A binder for this site must cover aromatic and aliphatic side chains spread over several helices while accommodating the charged groups and backbone atoms among them. Burying nonpolar surface is generally favorable, but a polar group taken out of water needs a new partner. The target was a DUF4375 domain-containing protein from Paenibacillus, and the binder was a three-helix minibinder of 69 residues.

Target sequence: MIIKMQTDVYRSIAQDSLGWKMIEPIIERIKGKDPIEKSQVYAKLTEGQKALFMFFVFHKHTESIDEFYWFSSYFVGDLQAWQALKKGMRQFEDEGMLRLYDQVEALVESYNRKPDRSWREAIVADLEQNEELYGKVSHLYEAYKKQAPATLEHIHYYIQHNVEEFVELVT

Starting binder: DDDDDDDAAEKLSIILLLKFGFLPREAFRDFFRQARPIIIEIRRALENGDDDVSELIDELQDIMSQFDR

All structures and changes in binding described here were computed, and none was measured. Each candidate was made by mutating the current lead, initially the starting binder, and only a superior candidate's mutations were carried forward.

## Candidate 1: position 16

With p.Leu16Arg, predicted affinity decreased sharply. Leu16, in binder helix 1, had only grazed target Leu79, yet the mutant could not be placed reliably on the target. A long, charged side chain may have been hard to accommodate here, but that one light contact did not explain the result.

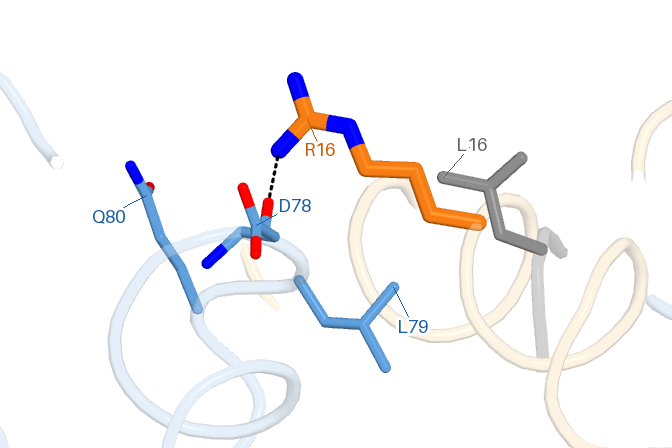
The p.Leu16Arg mutation near target Asp78, Leu79 and Gln80, with the old side chain gray, the new one orange and target residues blue. Here and below, any dashes link polar atoms that lie close in one sampled model; the text counts only contacts that most of the models share.

## Candidate 2: positions 28 and 39

Together, p.Phe28Asp and p.Ile39Ala were predicted to impair binding. In helix 2, Phe28 had rested against target Trp70, Phe71 and Tyr74. Aspartate exchanged these aromatic contacts for a hydrogen bond to target His61 and brought negative charge near target Glu67. Ala39 lost a marginal contact with target Asp78. Removing the ring seemed the likelier cause, although the mutations were not separated.

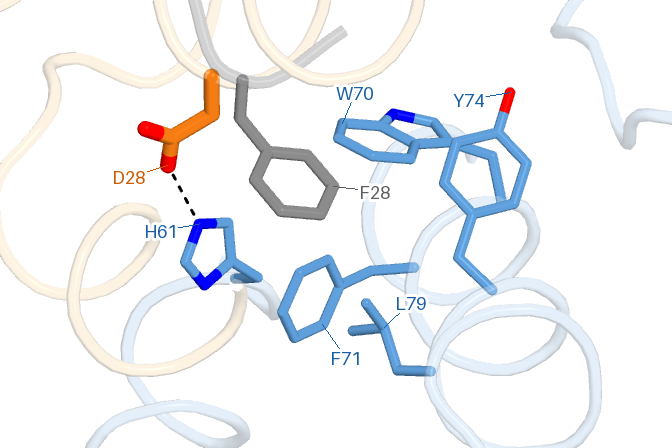
The p.Phe28Asp mutation with target His61, Trp70, Phe71, Tyr74 and Leu79.

## Candidate 3: position 20

With p.Phe20Val, predicted affinity increased greatly. Phe20, in helix 1, had no persistent target contact, whereas valine lightly touched target Leu79. Elsewhere, binder Ser13 gained a hydrogen bond to the target's Gln80 backbone, binder Leu17 reached target Val57, and binder Arg33 formed a salt bridge with target Glu121, while some other contacts lapsed. The smaller side chain perhaps let its neighbors settle more closely. This candidate became the current lead.

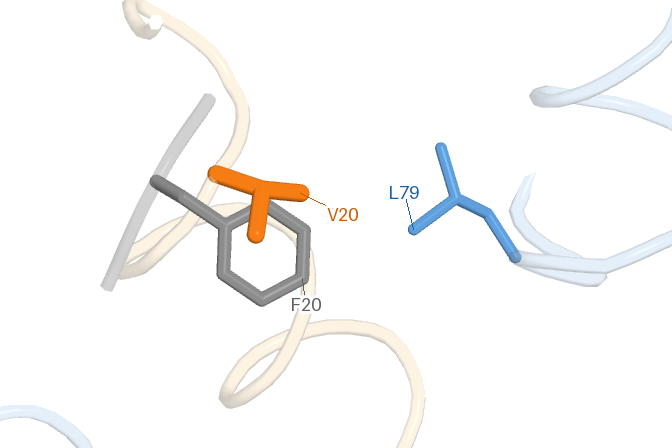
The p.Phe20Val mutation beside target Leu79.

## Candidate 4: position 43

The p.Arg43Leu candidate was inferior by the score. From helix 2, Arg43 had hydrogen-bonded to target Gln80 and to the backbone of target Asp78 and Leu79. Leucine still lay against Leu79 and Gln80, but its side chain cannot donate hydrogen bonds, and packing apparently did not compensate.

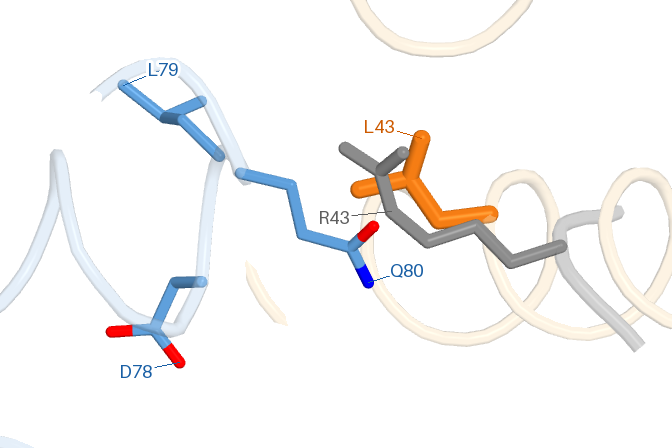
The p.Arg43Leu mutation with target Asp78, Leu79 and Gln80.

## Candidate 5: positions 17 and 32

Combining p.Leu17Phe with p.Phe32Tyr was predicted to be severely damaging. In helix 1, Leu17 had nestled among target Phe53, Met54, Val57, Phe75 and Leu79, and phenylalanine kept all but Leu79. Tyr32, in helix 2, also lost Leu79, while retaining target Tyr74 and hydrogen-bonding to target Asp78. The binder shifted, suggesting that the added bulk fitted poorly at one or both positions.

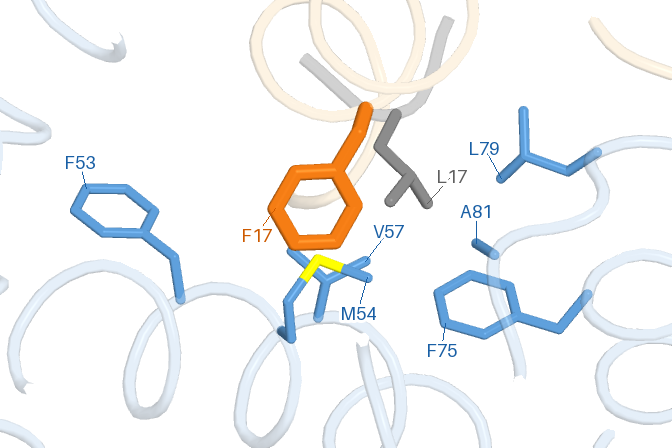
The p.Leu17Phe mutation among target Phe53, Met54, Val57, Phe75 and Leu79.

## Candidate 6: position 64

Predicted affinity decreased with p.Met64Phe. Met64, in helix 3, had lain against target Pro35, whereas phenylalanine merely brushed target Lys38. Flexible methionine may have reached a surface that a rigid ring could not.

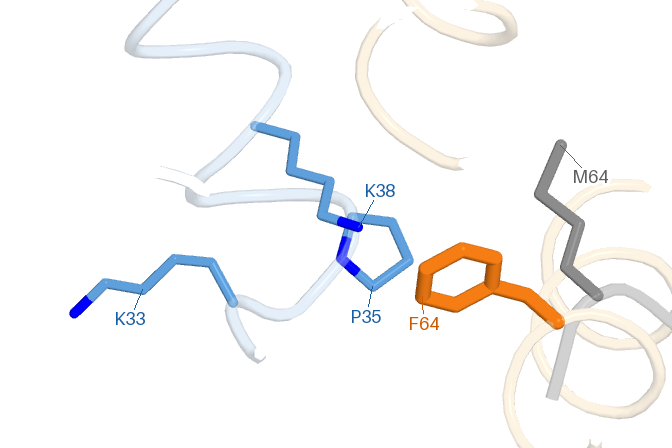
The p.Met64Phe mutation near target Lys33, Pro35 and Lys38.

## Candidate 7: position 43

The p.Arg43Thr mutation was predicted to impair binding greatly. Arginine's hydrogen bonds gave way to faint contacts with target Asp78 and Gln80. Although polar, threonine was probably too short either to make those bonds or to pack as leucine had.

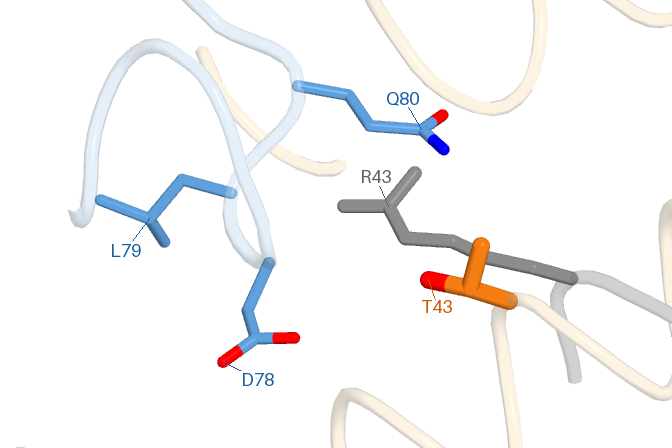
The p.Arg43Thr mutation with target Asp78, Leu79 and Gln80.

## Candidate 8: position 39

By the score, p.Ile39Lys was inferior to the current lead. Isoleucine had skimmed target Asp78, and lysine only skimmed Asp78 and Leu79, forming no salt bridge despite its complementary charge. The cost may have been indirect, since binder Phe32 lost contact with Asp78 and binder Ser13 lost its bond to target Gln80.

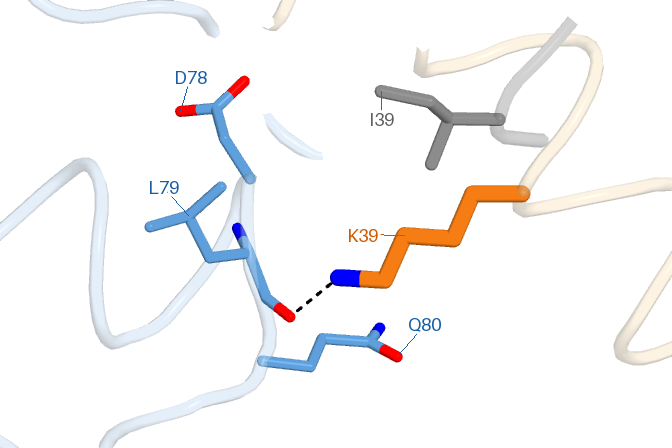
The p.Ile39Lys mutation near target Asp78, Leu79 and Gln80.

## Candidate 9: positions 39 and 43

The pair p.Ile39Asp and p.Arg43Tyr was predicted to be damaging. Neither new side chain held a lasting target contact, so the light touch of Ile39 and the hydrogen bonds of Arg43 disappeared. Losing those bonds plausibly contributed, though the contacts did not explain why the penalty was smaller than with Thr43.

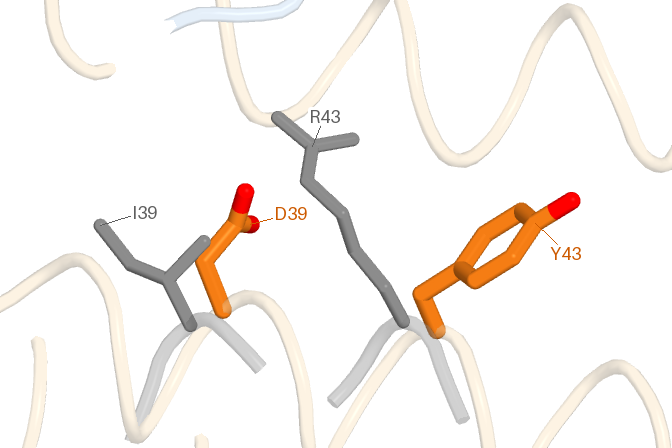
The p.Arg43Tyr and p.Ile39Asp mutations, with the old binder overlaid on the new pose and no target residue near enough to draw.

## Candidate 10: position 28

With p.Phe28Lys, predicted affinity decreased. Lysine retained contact with target Trp70 and Phe71 and hydrogen-bonded to target His61, but lost target Tyr74. As in the Asp28 candidate, the backbone of binder Gly21 gave up its own bond to His61. Both results suggested that this aromatic patch suited a ring better than a charge of either sign.

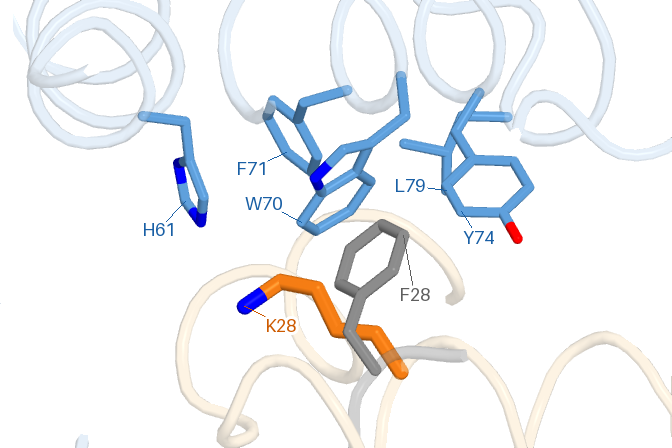
The p.Phe28Lys mutation with target His61, Trp70, Phe71, Tyr74 and Leu79.

## Candidate 11: position 17

The p.Leu17Pro candidate was far inferior by the score. Of the target's hydrophobic pocket around leucine, proline reached only Met54. Proline also lacks the amide hydrogen used in helical bonding, so it may have both underfilled the pocket and distorted helix 1.

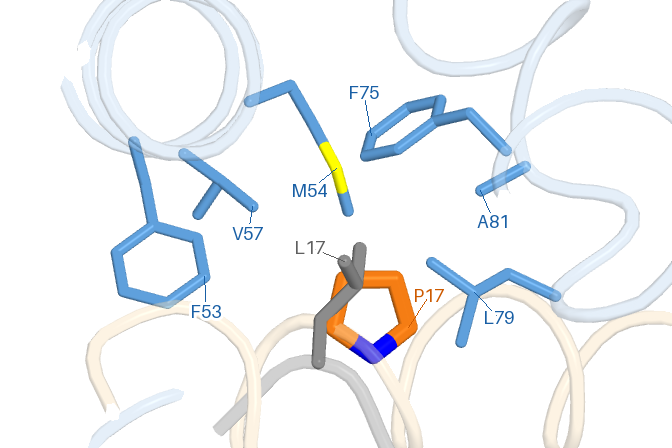
The p.Leu17Pro mutation among target Phe53, Met54, Val57, Phe75 and Leu79.

## Candidate 12: position 36

A large decrease in predicted affinity followed p.Arg36Val. Arg36, in helix 2, had formed a salt bridge with target Asp78. Valine still touched that residue, but probably made a poor neighbor for a carboxylate because it offered neither charge nor hydrogen bonds.

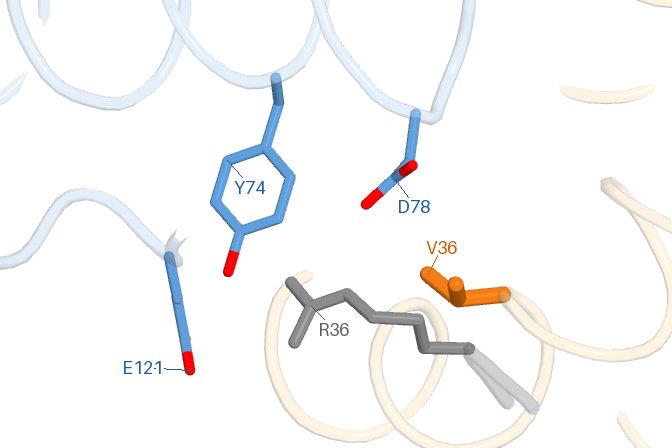
The p.Arg36Val mutation with target Tyr74, Asp78 and Glu121.

## Candidate 13: positions 36 and 43

Together, p.Arg36Lys and p.Arg43Asn were predicted to impair binding severely. Lys36 preserved the salt bridge to target Asp78, whereas Asn43 lost arginine's hydrogen bonds and scarcely reached target Asp78 and Gln80. The earlier candidates made position 43 the likelier cause, although a cost from lysine could not be excluded.

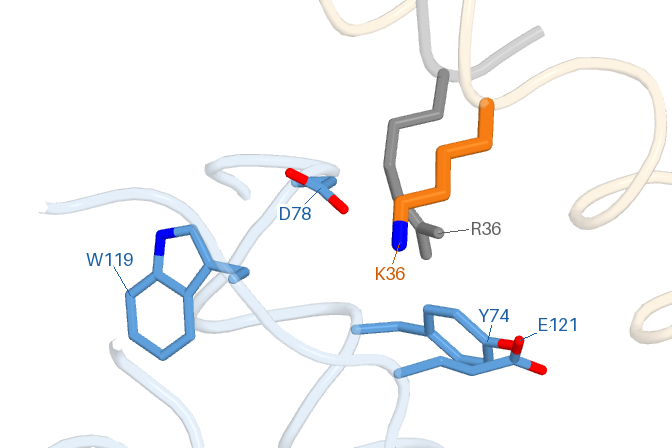
The p.Arg36Lys mutation with target Tyr74, Asp78, Trp119 and Glu121.

## Candidate 14: positions 18 and 20

The combination of p.Leu18Arg and p.Val20Thr was predicted to be highly damaging, and no reliable bound arrangement emerged. In helix 1, Leu18 had sat among target Ile30, Lys38, Tyr42 and Phe53. Arginine would bring positive charge into this largely nonpolar patch beside a lysine, while Thr20 would add a hydroxyl near target Leu79. Either could have contributed.

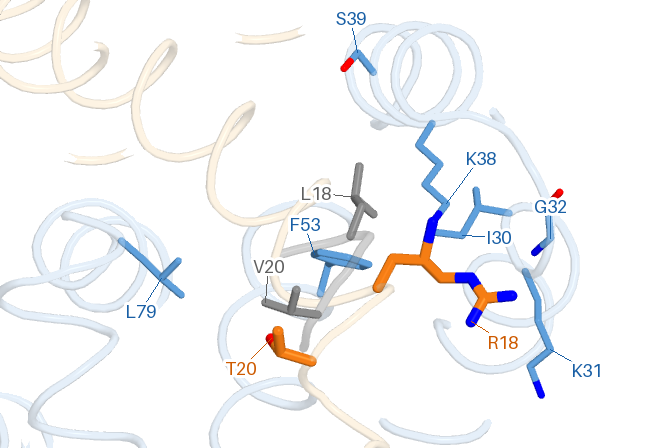
The p.Leu18Arg and p.Val20Thr mutations with target residues including Ile30, Lys38, Phe53 and Leu79.

## Candidate 15: positions 29 and 69

Together, p.Arg29Phe and p.Arg69Lys were predicted to improve binding. Arg29, in helix 2, had only brushed target Tyr74 and Glu121, whereas phenylalanine settled against target Trp70 and Tyr74. Binder Val20 also packed more firmly against target Leu79. The binder's terminal residue 69 had no stable target contact before or after, so aromatic packing was the likelier explanation, though it was not tested alone. Both mutations joined Val20 in the current lead.

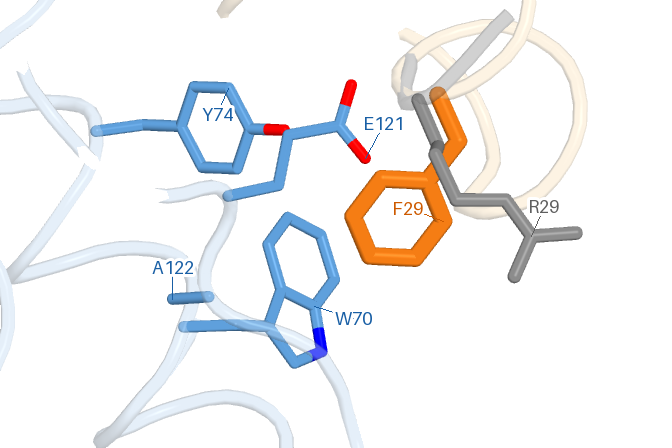
The p.Arg29Phe mutation with target Trp70, Tyr74, Glu121 and Ala122.

## Candidate 16: positions 13 and 65

The candidate carrying p.Ser13Thr and p.Ser65Arg was inferior by the score. Thr13, in helix 1, kept serine's hydrogen bonds to the backbone of target Leu79 and Gln80 and added contact with target Ala81. Position 65, in helix 3, engaged the target in neither form. Binder Val20 lost its packing against Leu79, but the contacts offered no clear explanation.

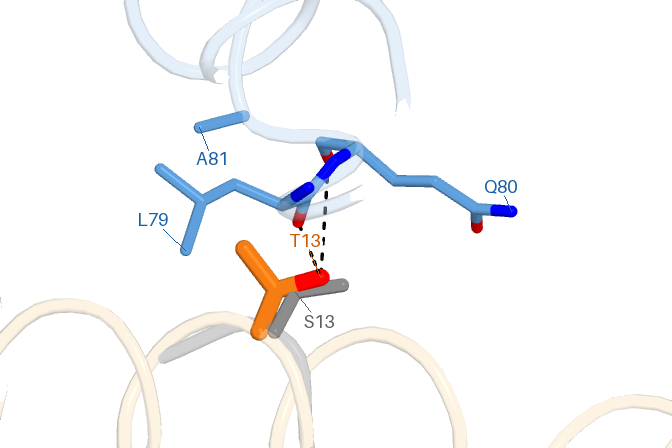
The p.Ser13Thr mutation beside target Leu79, Gln80 and Ala81.

## Candidate 17: positions 25 and 35

With p.Arg25Pro and p.Ala35His, both in helix 2, predicted affinity decreased steeply. Arg25 had leaned on target Trp70, whereas proline met target Glu67, and position 35 remained without a regular target partner. The binder shifted, and its Phe28 also lost Trp70. Disturbed packing around that tryptophan was a plausible cause, but neither mutation was isolated.

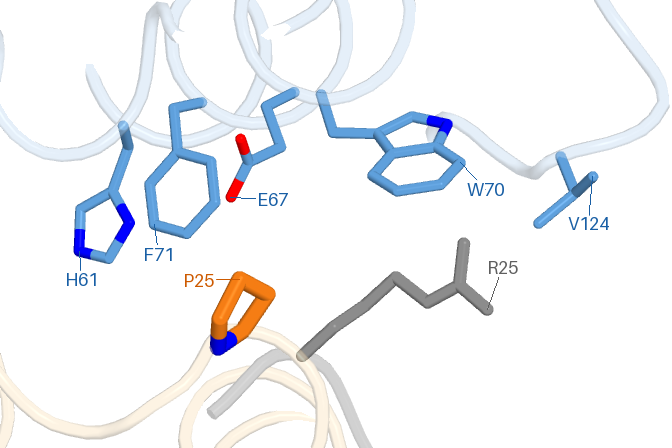
The p.Arg25Pro mutation with target His61, Glu67, Trp70, Phe71 and Val124.

## What the predictions favored

The best design was candidate 15, which carried p.Phe20Val, p.Arg29Phe and p.Arg69Lys and was far superior to the start in predicted binding.

Final binder: DDDDDDDAAEKLSIILLLKVGFLPREAFFDFFRQARPIIIEIRRALENGDDDVSELIDELQDIMSQFDK

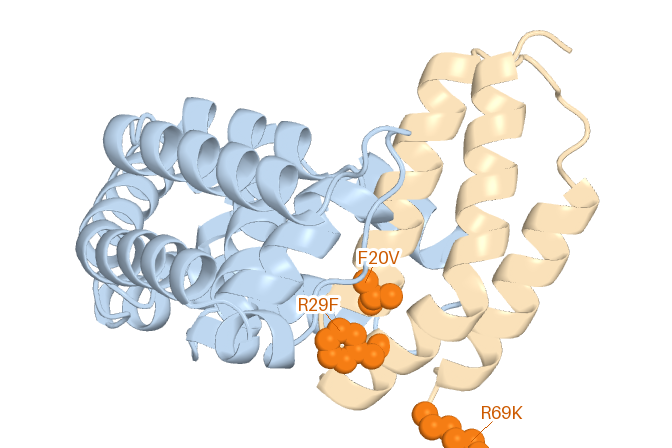
The final complex, with the target pale blue, the binder pale orange and side chains that differ from the start as orange spheres.

Along binder helix 1, the predictions favored nonpolar side chains of moderate size: Leu17 in the pocket around target Met54 and Phe75, Leu18 against target Ile30 and Tyr42, and valine over phenylalanine at position 20. Along helix 2, they favored phenylalanines at 28, 29 and 32, facing the target surface from Trp70 to Leu79, although the evidence for 29 and 32, as for 18, came from paired mutations. In helix 3, flexible Met64 suited target Pro35.

The favored polar contacts centered on the target's Asp78 to Gln80 segment, with a salt bridge from binder Arg36 and hydrogen bonds from binder Ser13 and Arg43. The predictions argued against replacing those arginines with uncharged residues, introducing charge at binder positions 16, 18, 28 or 39, and placing proline or unnecessary bulk in the contacting helices.